User: The target is the molybdopterin synthase sulfur carrier subunit from Endopterygota.

Target sequence: MECQVRVLLFAKAREIAGVADDLVEIPRRIHPGELIEIIVQKYRLEDIKDNFILAVNQEFVGGSEALELKDNDEIAVIPPLSGGIYS

Starting binder: NRKLEIAEDRLIMALHNLIYLAKNGLKKKKIKAIKNEAKEIKKEVKEVEKEDLSKKDKKLAKIVKTLIKIAFKKSKKKLRKVKEMKKMGLINN

Predicted starting complex, target first:
Amino acid sequence: MECQVRVLLFAKAREIAGVADDLVEIPRRIHPGELIEIIVQKYRLEDIKDNFILAVNQEFVGGSEALELKDNDEIAVIPPLSGGIYS
Amino acid sequence: NRKLEIAEDRLIMALHNLIYLAKNGLKKKKIKAIKNEAKEIKKEVKEVEKEDLSKKDKKLAKIVKTLIKIAFKKSKKKLRKVKEMKKMGLINN
């Protein structure tokens, strides 16, 4: 079964995808690696897929355990640091 | 709005620094400094929101506030999730 989630794209990810947010149908039970692949394929994020950060409802995605998603969940796609600008 | 774009970049750097600290030895003082930075950015965003913002800038401000919320989540919970990701090979140093 799928649910409708809101994907938020920040900075470089937003620039590549061409949108800042989107509504996406995702399987309700999904492993983090599978979720990453769906997002990468949909938004053409192959060049940054290593080291981007995912958060679901403001919590970092950790481990390999399946996620239990529900309608209106929020997935944040936070790009890697670009250009090596550090403070 | 330039201020909001700068805030976004600062928050993204802060979030990556939190992950780095989790991988390489959690130091409470450095985590507190990152949270204080996020608190200062929150104040700056609130001041920007007092301006007459375009629809696009209102949306950007909302997105930036989401990054602030992520930065304020409990560091211990975030550390555990990062350790699990590292153990399973989902992220690298």

All structures and binding effects here are predicted by computation, not measured in experiments.

The first trial is M13E, in the binder's helix 1, where the methionine rests against target L81. What happens?

Advisor: The variant ranks about the same, so the starting design remains the baseline. E13 still touches target L81, which suggests that this contact does not depend on a hydrophobic side chain.

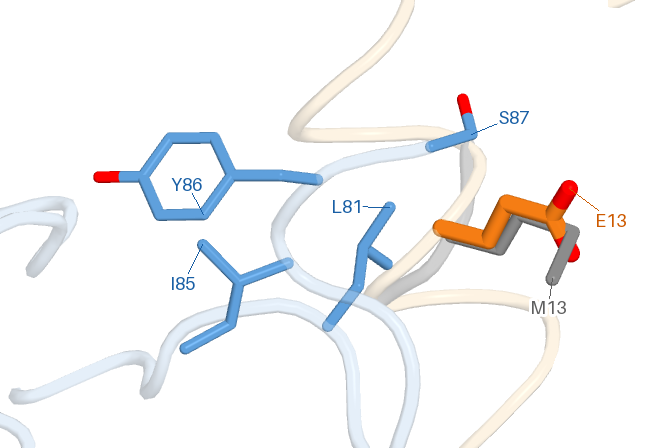
M13E near target L81, I85, Y86 and S87, with the old side chain in gray, the new one in orange and target residues in blue. These views use one predicted model apiece and draw its polar contacts as dashes; the text goes by what most predictions agree on, which may be fewer bonds.

User: In helix 3, binder I63 lies against target F10 and A20. How does I63Q fare?

Advisor: Predicted affinity rises, and I63Q enters the baseline. Q63 keeps the contact with target F10 and hydrogen-bonds to target R14 and the backbone of L9 and A20. Binder K59 loses its salt bridge to target D21, and binder T66 its contact with target L8. The amide probably outweighs those losses by pairing with polar groups that isoleucine cannot satisfy.

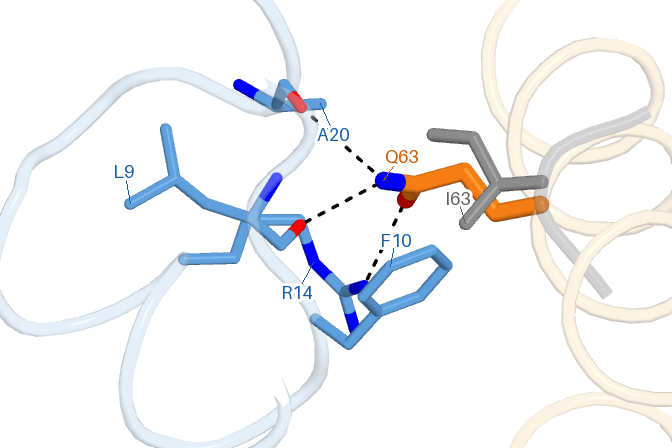
I63Q among target L9, F10, R14 and A20.

User: Binder E8, in helix 1, touches target A11, hydrogen-bonds to its backbone and forms a salt bridge with target R14. What does E8D do?

Advisor: It ranks far worse, so E8 stays. D8 retains the salt bridge but loses both the hydrogen bond and the packing with target A11. Elsewhere, binder K78 leaves target F60. Aspartate has the same charge but is one methylene shorter, so reach appears to be essential here.

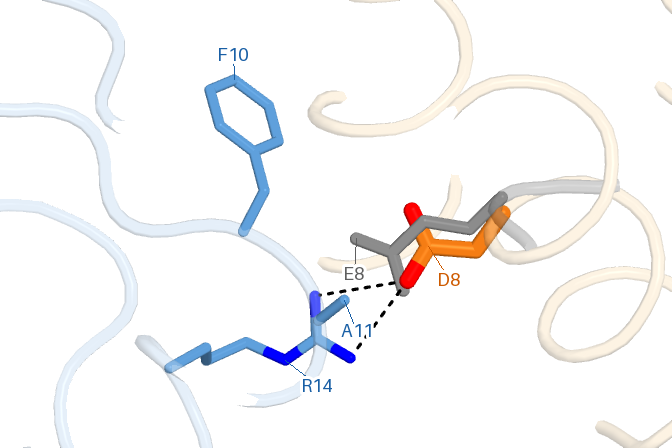
E8D beside target F10, A11 and R14.

User: What about K77R? That binder lysine, in helix 3, forms a salt bridge with target E59.

Advisor: Predicted affinity is essentially unchanged, and the baseline keeps K77. The arginine finds no lasting partner on the target, and binder K78 loses touch with target F60. The salt bridge may contribute little, as is common for charge pairs exposed to water.

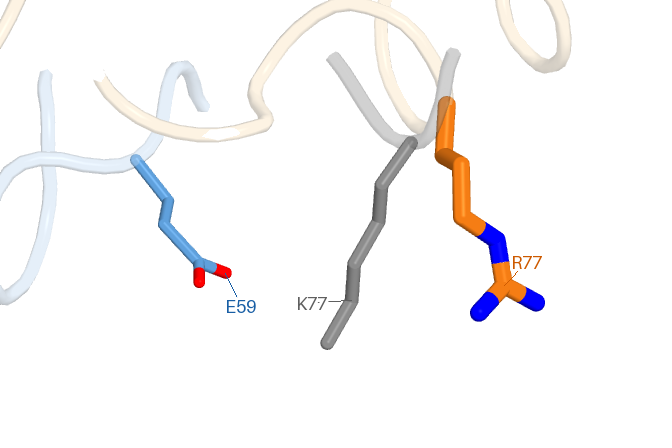
K77R with target E59.

User: Binder I70, also in helix 3, sits against target Q58 and F60. How does I70F compare?

Advisor: This mutation is predicted to destabilize the complex and is dropped. F70 keeps target Q58 and reaches A55 and A76, but gives up F60. The binder shifts on the target, and its K69 separates from target Q58. The ring may not fit without displacing the surrounding interface.

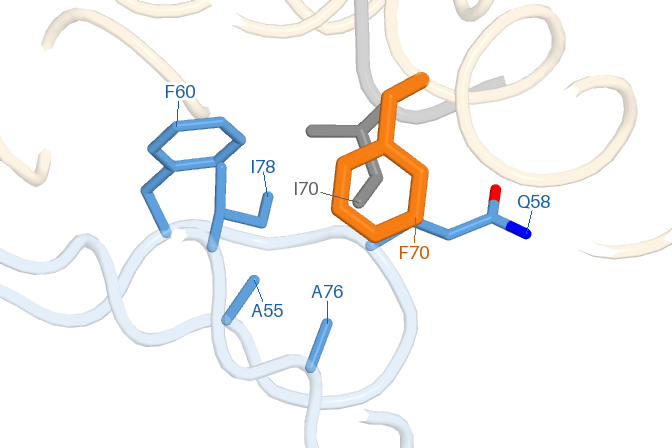
I70F among target A55, Q58, F60, A76 and I78.

User: Back in helix 1, binder L15 contacts target F60 and I78. What comes of L15Y?

Advisor: Predicted affinity falls sharply, so L15 is retained. Y15 touches the same residues, but binder L67 loses target I78 and binder K78 loses target F60. A likely explanation is that the larger ring crowds this hydrophobic patch while bringing in a hydroxyl that is costly to bury.

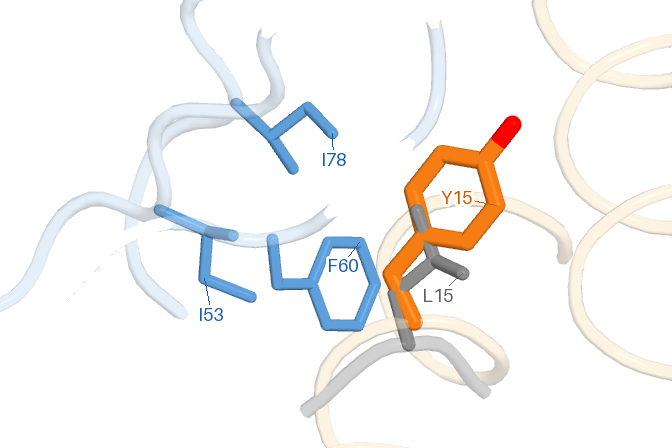
L15Y facing target I53, F60 and I78.

User: The binder's own K78, in helix 3, leans on target F60. What is the effect of K78F?

Advisor: It ranks better and joins I63Q in the baseline. F78 itself makes no persistent target contact in this model. Binder K73 and K74 gain salt bridges to target E59, while binder K69 loses target Q58. The benefit may be indirect, through how helix 3 settles, but the contacts do not establish a cause.

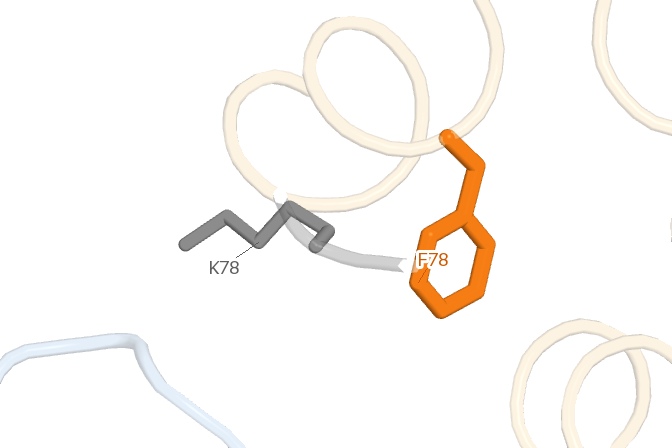
K78F with the old binder laid onto the new pose, and no target residue near enough to draw.

User: Suppose binder L15, next to target F60 and I78, takes the mutation L15F instead?

Advisor: The design ranks worse than the baseline, and leucine stays. F15 meets the same target residues, so the contacts alone do not explain the drop. Together with L15Y, it suggests that this site accommodates leucine more easily than an aromatic ring, with tyrosine's hydroxyl perhaps adding a further penalty.

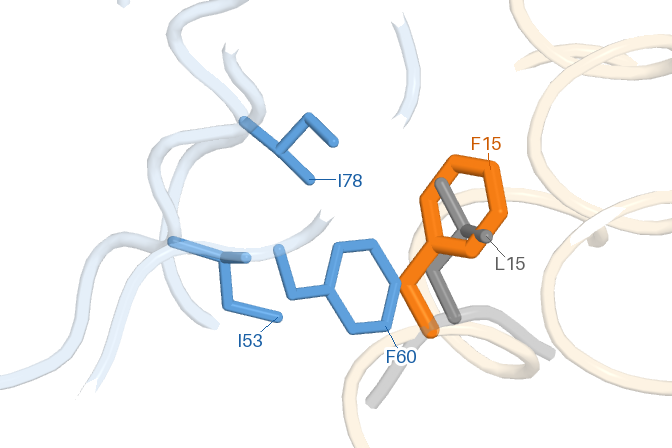
L15F facing target I53, F60 and I78.

User: Binder I19, a turn further along helix 1, touches target I53 and F60. Does I19A change anything?

Advisor: The ranking hardly moves, and the baseline keeps I19. A19 still meets target F60 but no longer reaches I53, and binder L67 loses target I78. Bulk at position 19 therefore seems dispensable, even though it faces hydrophobic residues.

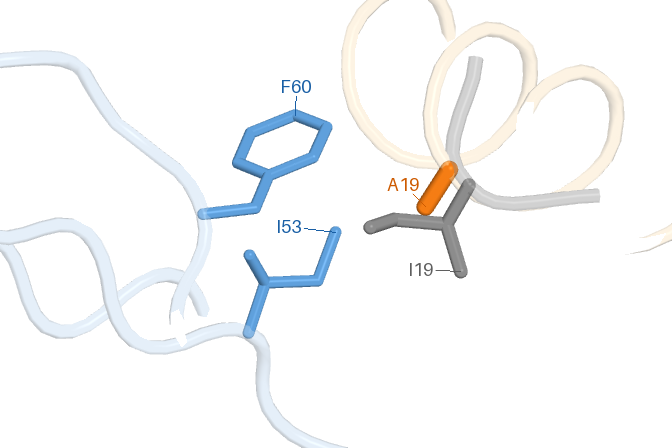
I19A beside target I53 and F60.

User: How does I70L do, given that the binder's isoleucine contacts target Q58 and F60?

Advisor: Predicted affinity falls, so the mutation is left out. L70 keeps both partners and adds target A55, but binder K73 loses its hydrogen bond to the backbone of target N57 and its packing against E59. Leucine matches isoleucine in size, so the different branching probably disturbs the neighbors.

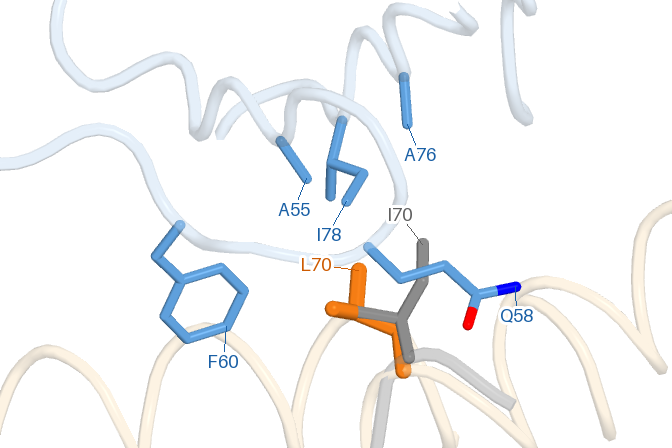
I70L among target A55, Q58, F60, A76 and I78.

User: And I70V, at that same binder position against target Q58 and F60?

Advisor: It ranks worse, leaving I70 in place. V70 touches the same target residues. Valine preserves the branching near the backbone but lacks a carbon, so it may fill the space less completely. Across these substitutions, the site appears to prefer both the size and the shape of isoleucine.

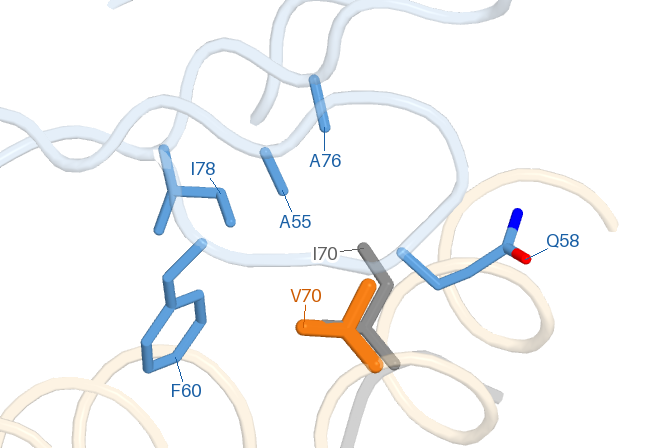
I70V among target A55, Q58, F60, A76 and I78.

User: Binder K74, in helix 3, has a salt bridge to target E59 and lies against F60. What happens with K74Q?

Advisor: K74Q is predicted to stabilize the complex, and the baseline becomes I63Q/K74Q/K78F. Q74 hydrogen-bonds to target E59 and the backbone of Q58 and F60, while nestling against E59 and F60. Binder F78 now touches target F60 too. An amide can both donate and accept hydrogen bonds, which likely suits this loop better than lysine's charge does.

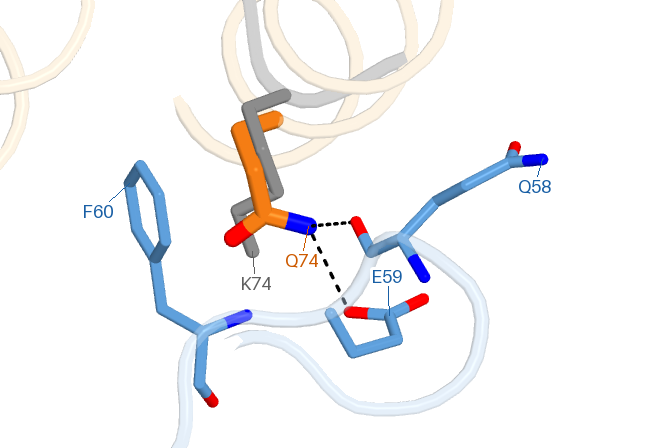
K74Q alongside target Q58, E59 and F60.

User: In helix 1, binder H16 contacts target I53 and P80 and hydrogen-bonds to the backbone of P79. Where does H16F rank?

Advisor: It ranks about level with the baseline, which keeps H16. F16 lacks the hydrogen bond but lies against target I53, P79 and P80. Binder D9 gains contact with target L81, while binder I12 loses target P79 and binder Q74 loses its hydrogen bond to target E59. The added packing may roughly offset the losses.

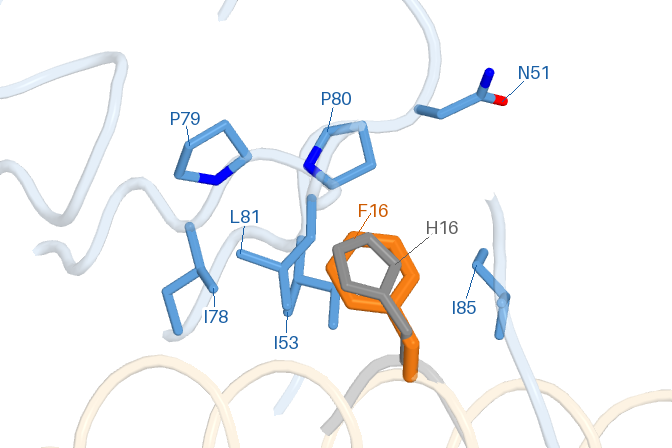
H16F near target I53, P79, P80 and L81.

User: Binder D9, in helix 1, only grazes target A11 and L81. What does D9F give?

Advisor: There is no appreciable change in predicted affinity, so D9 remains. F9 forms no consistent contact with the target. This position probably lies at the rim of the interface, where a large hydrophobic group has little to cover.

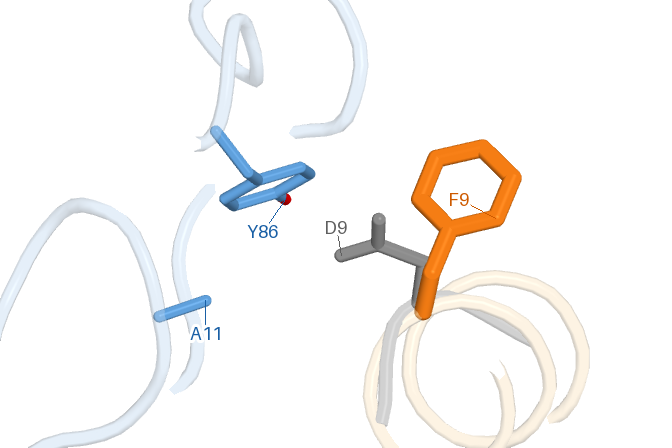
D9F with target A11 and Y86.

User: Binder Q63 touches target F10 and hydrogen-bonds to target R14 and the backbone of L9 and A20. What about Q63F?

Advisor: The two rank about equally, and Q63 is kept. F63 trades the hydrogen bonds for packing against target L8, F10, A20 and D21, and binder K59 regains its salt bridge to target D21. This patch apparently accepts either well-placed polar bonds or broad coverage by a ring, and the original isoleucine may have supplied neither.

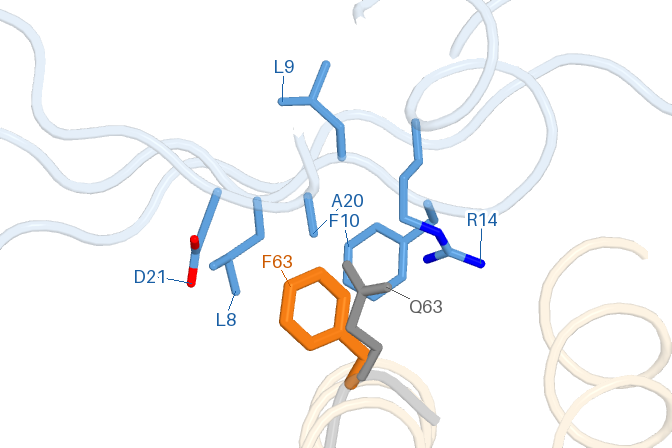
Q63F among target L8, L9, F10, R14, A20 and D21.

User: Binder K69, in helix 3, rests on target Q58. How does K69T turn out?

Advisor: It is predicted to leave the complex about as stable as before and is not carried forward. T69 also touches target Q58, so neither the length nor the charge of lysine seems necessary.

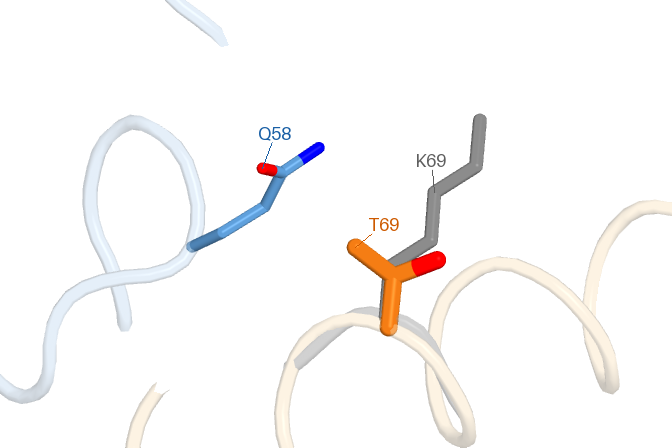
K69T next to target Q58.

User: Binder L67, in the same helix, contacts target F10 and I78. What follows from L67F?

Advisor: The mutation is predicted to destabilize the complex severely, so L67 stays. F67 retains both partners, while binder Q74 loses its hydrogen bond to target E59. That loss alone is unlikely to be the cause, since H16F tolerates it. More plausibly, the ring is too bulky for a closely fitted site.

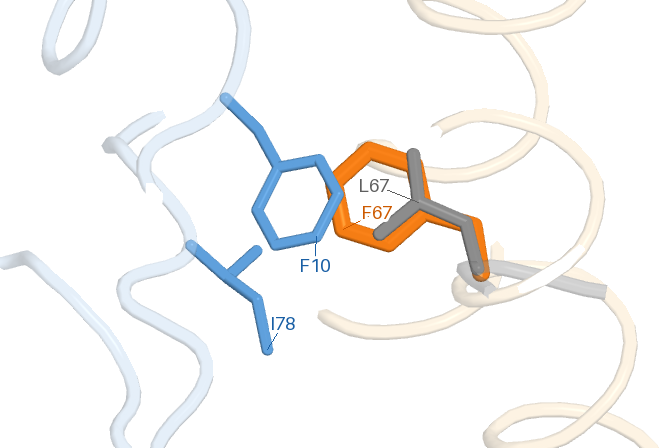
L67F beside target F10 and I78.

User: Binder M13 lies against target L81. What is the result of M13W?

Advisor: Predicted affinity holds steady, and methionine is retained. W13 contacts the same target leucine. With glutamate and tryptophan both tolerated, this position probably has room to spare and little influence.

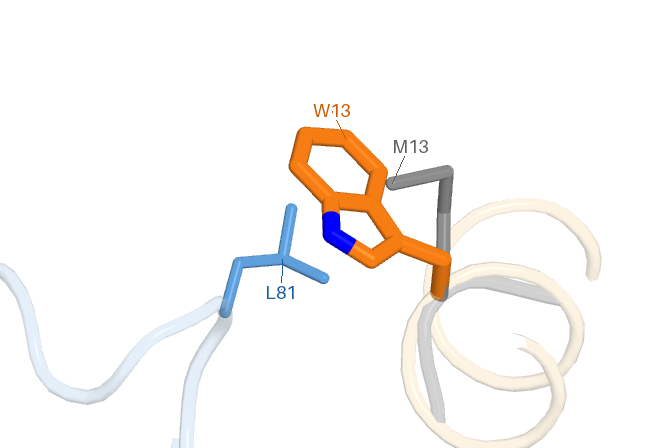
M13W next to target L81.

User: Which design ranks best overall?

Advisor: The I63Q/K74Q/K78F variant, which ranks far better than the start and has a confidently predicted interface.

Final binder: NRKLEIAEDRLIMALHNLIYLAKNGLKKKKIKAIKNEAKEIKKEVKEVEKEDLSKKDKKLAKQVKTLIKIAFKQSKKFLRKVKEMKKMGLINN

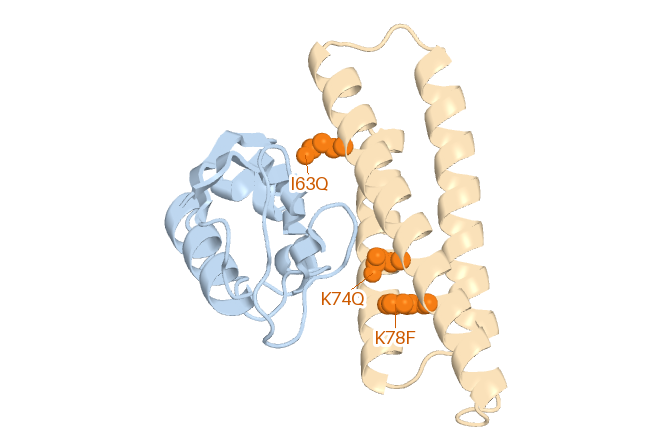
The whole final complex, with the target in pale blue, the binder in pale orange and the side chains of I63Q/K74Q/K78F as orange spheres.

User: What does this target want from a binder?

Advisor: The predictions favor closely fitted aliphatic side chains over target F10, F60 and I78, with leucine at binder positions 15 and 67, and isoleucine at 70 beside target Q58. Around them, they favor polar groups that reach the target's backbone: glutamate at binder position 8 for target A11 and the side chain of R14, and glutamine at 74 for the target loop from Q58 to F60. Binder position 63 does comparably with glutamine or phenylalanine, and phenylalanine is preferred to lysine at 78, possibly for indirect reasons.

Binder positions 9, 13, 16, 19, 69 and 77 tolerate the mutations tried without gaining from them. The changes to avoid, by these predictions, are aromatic rings at 15, 67 and 70, even a close relative of isoleucine at 70, and a shorter acid at 8.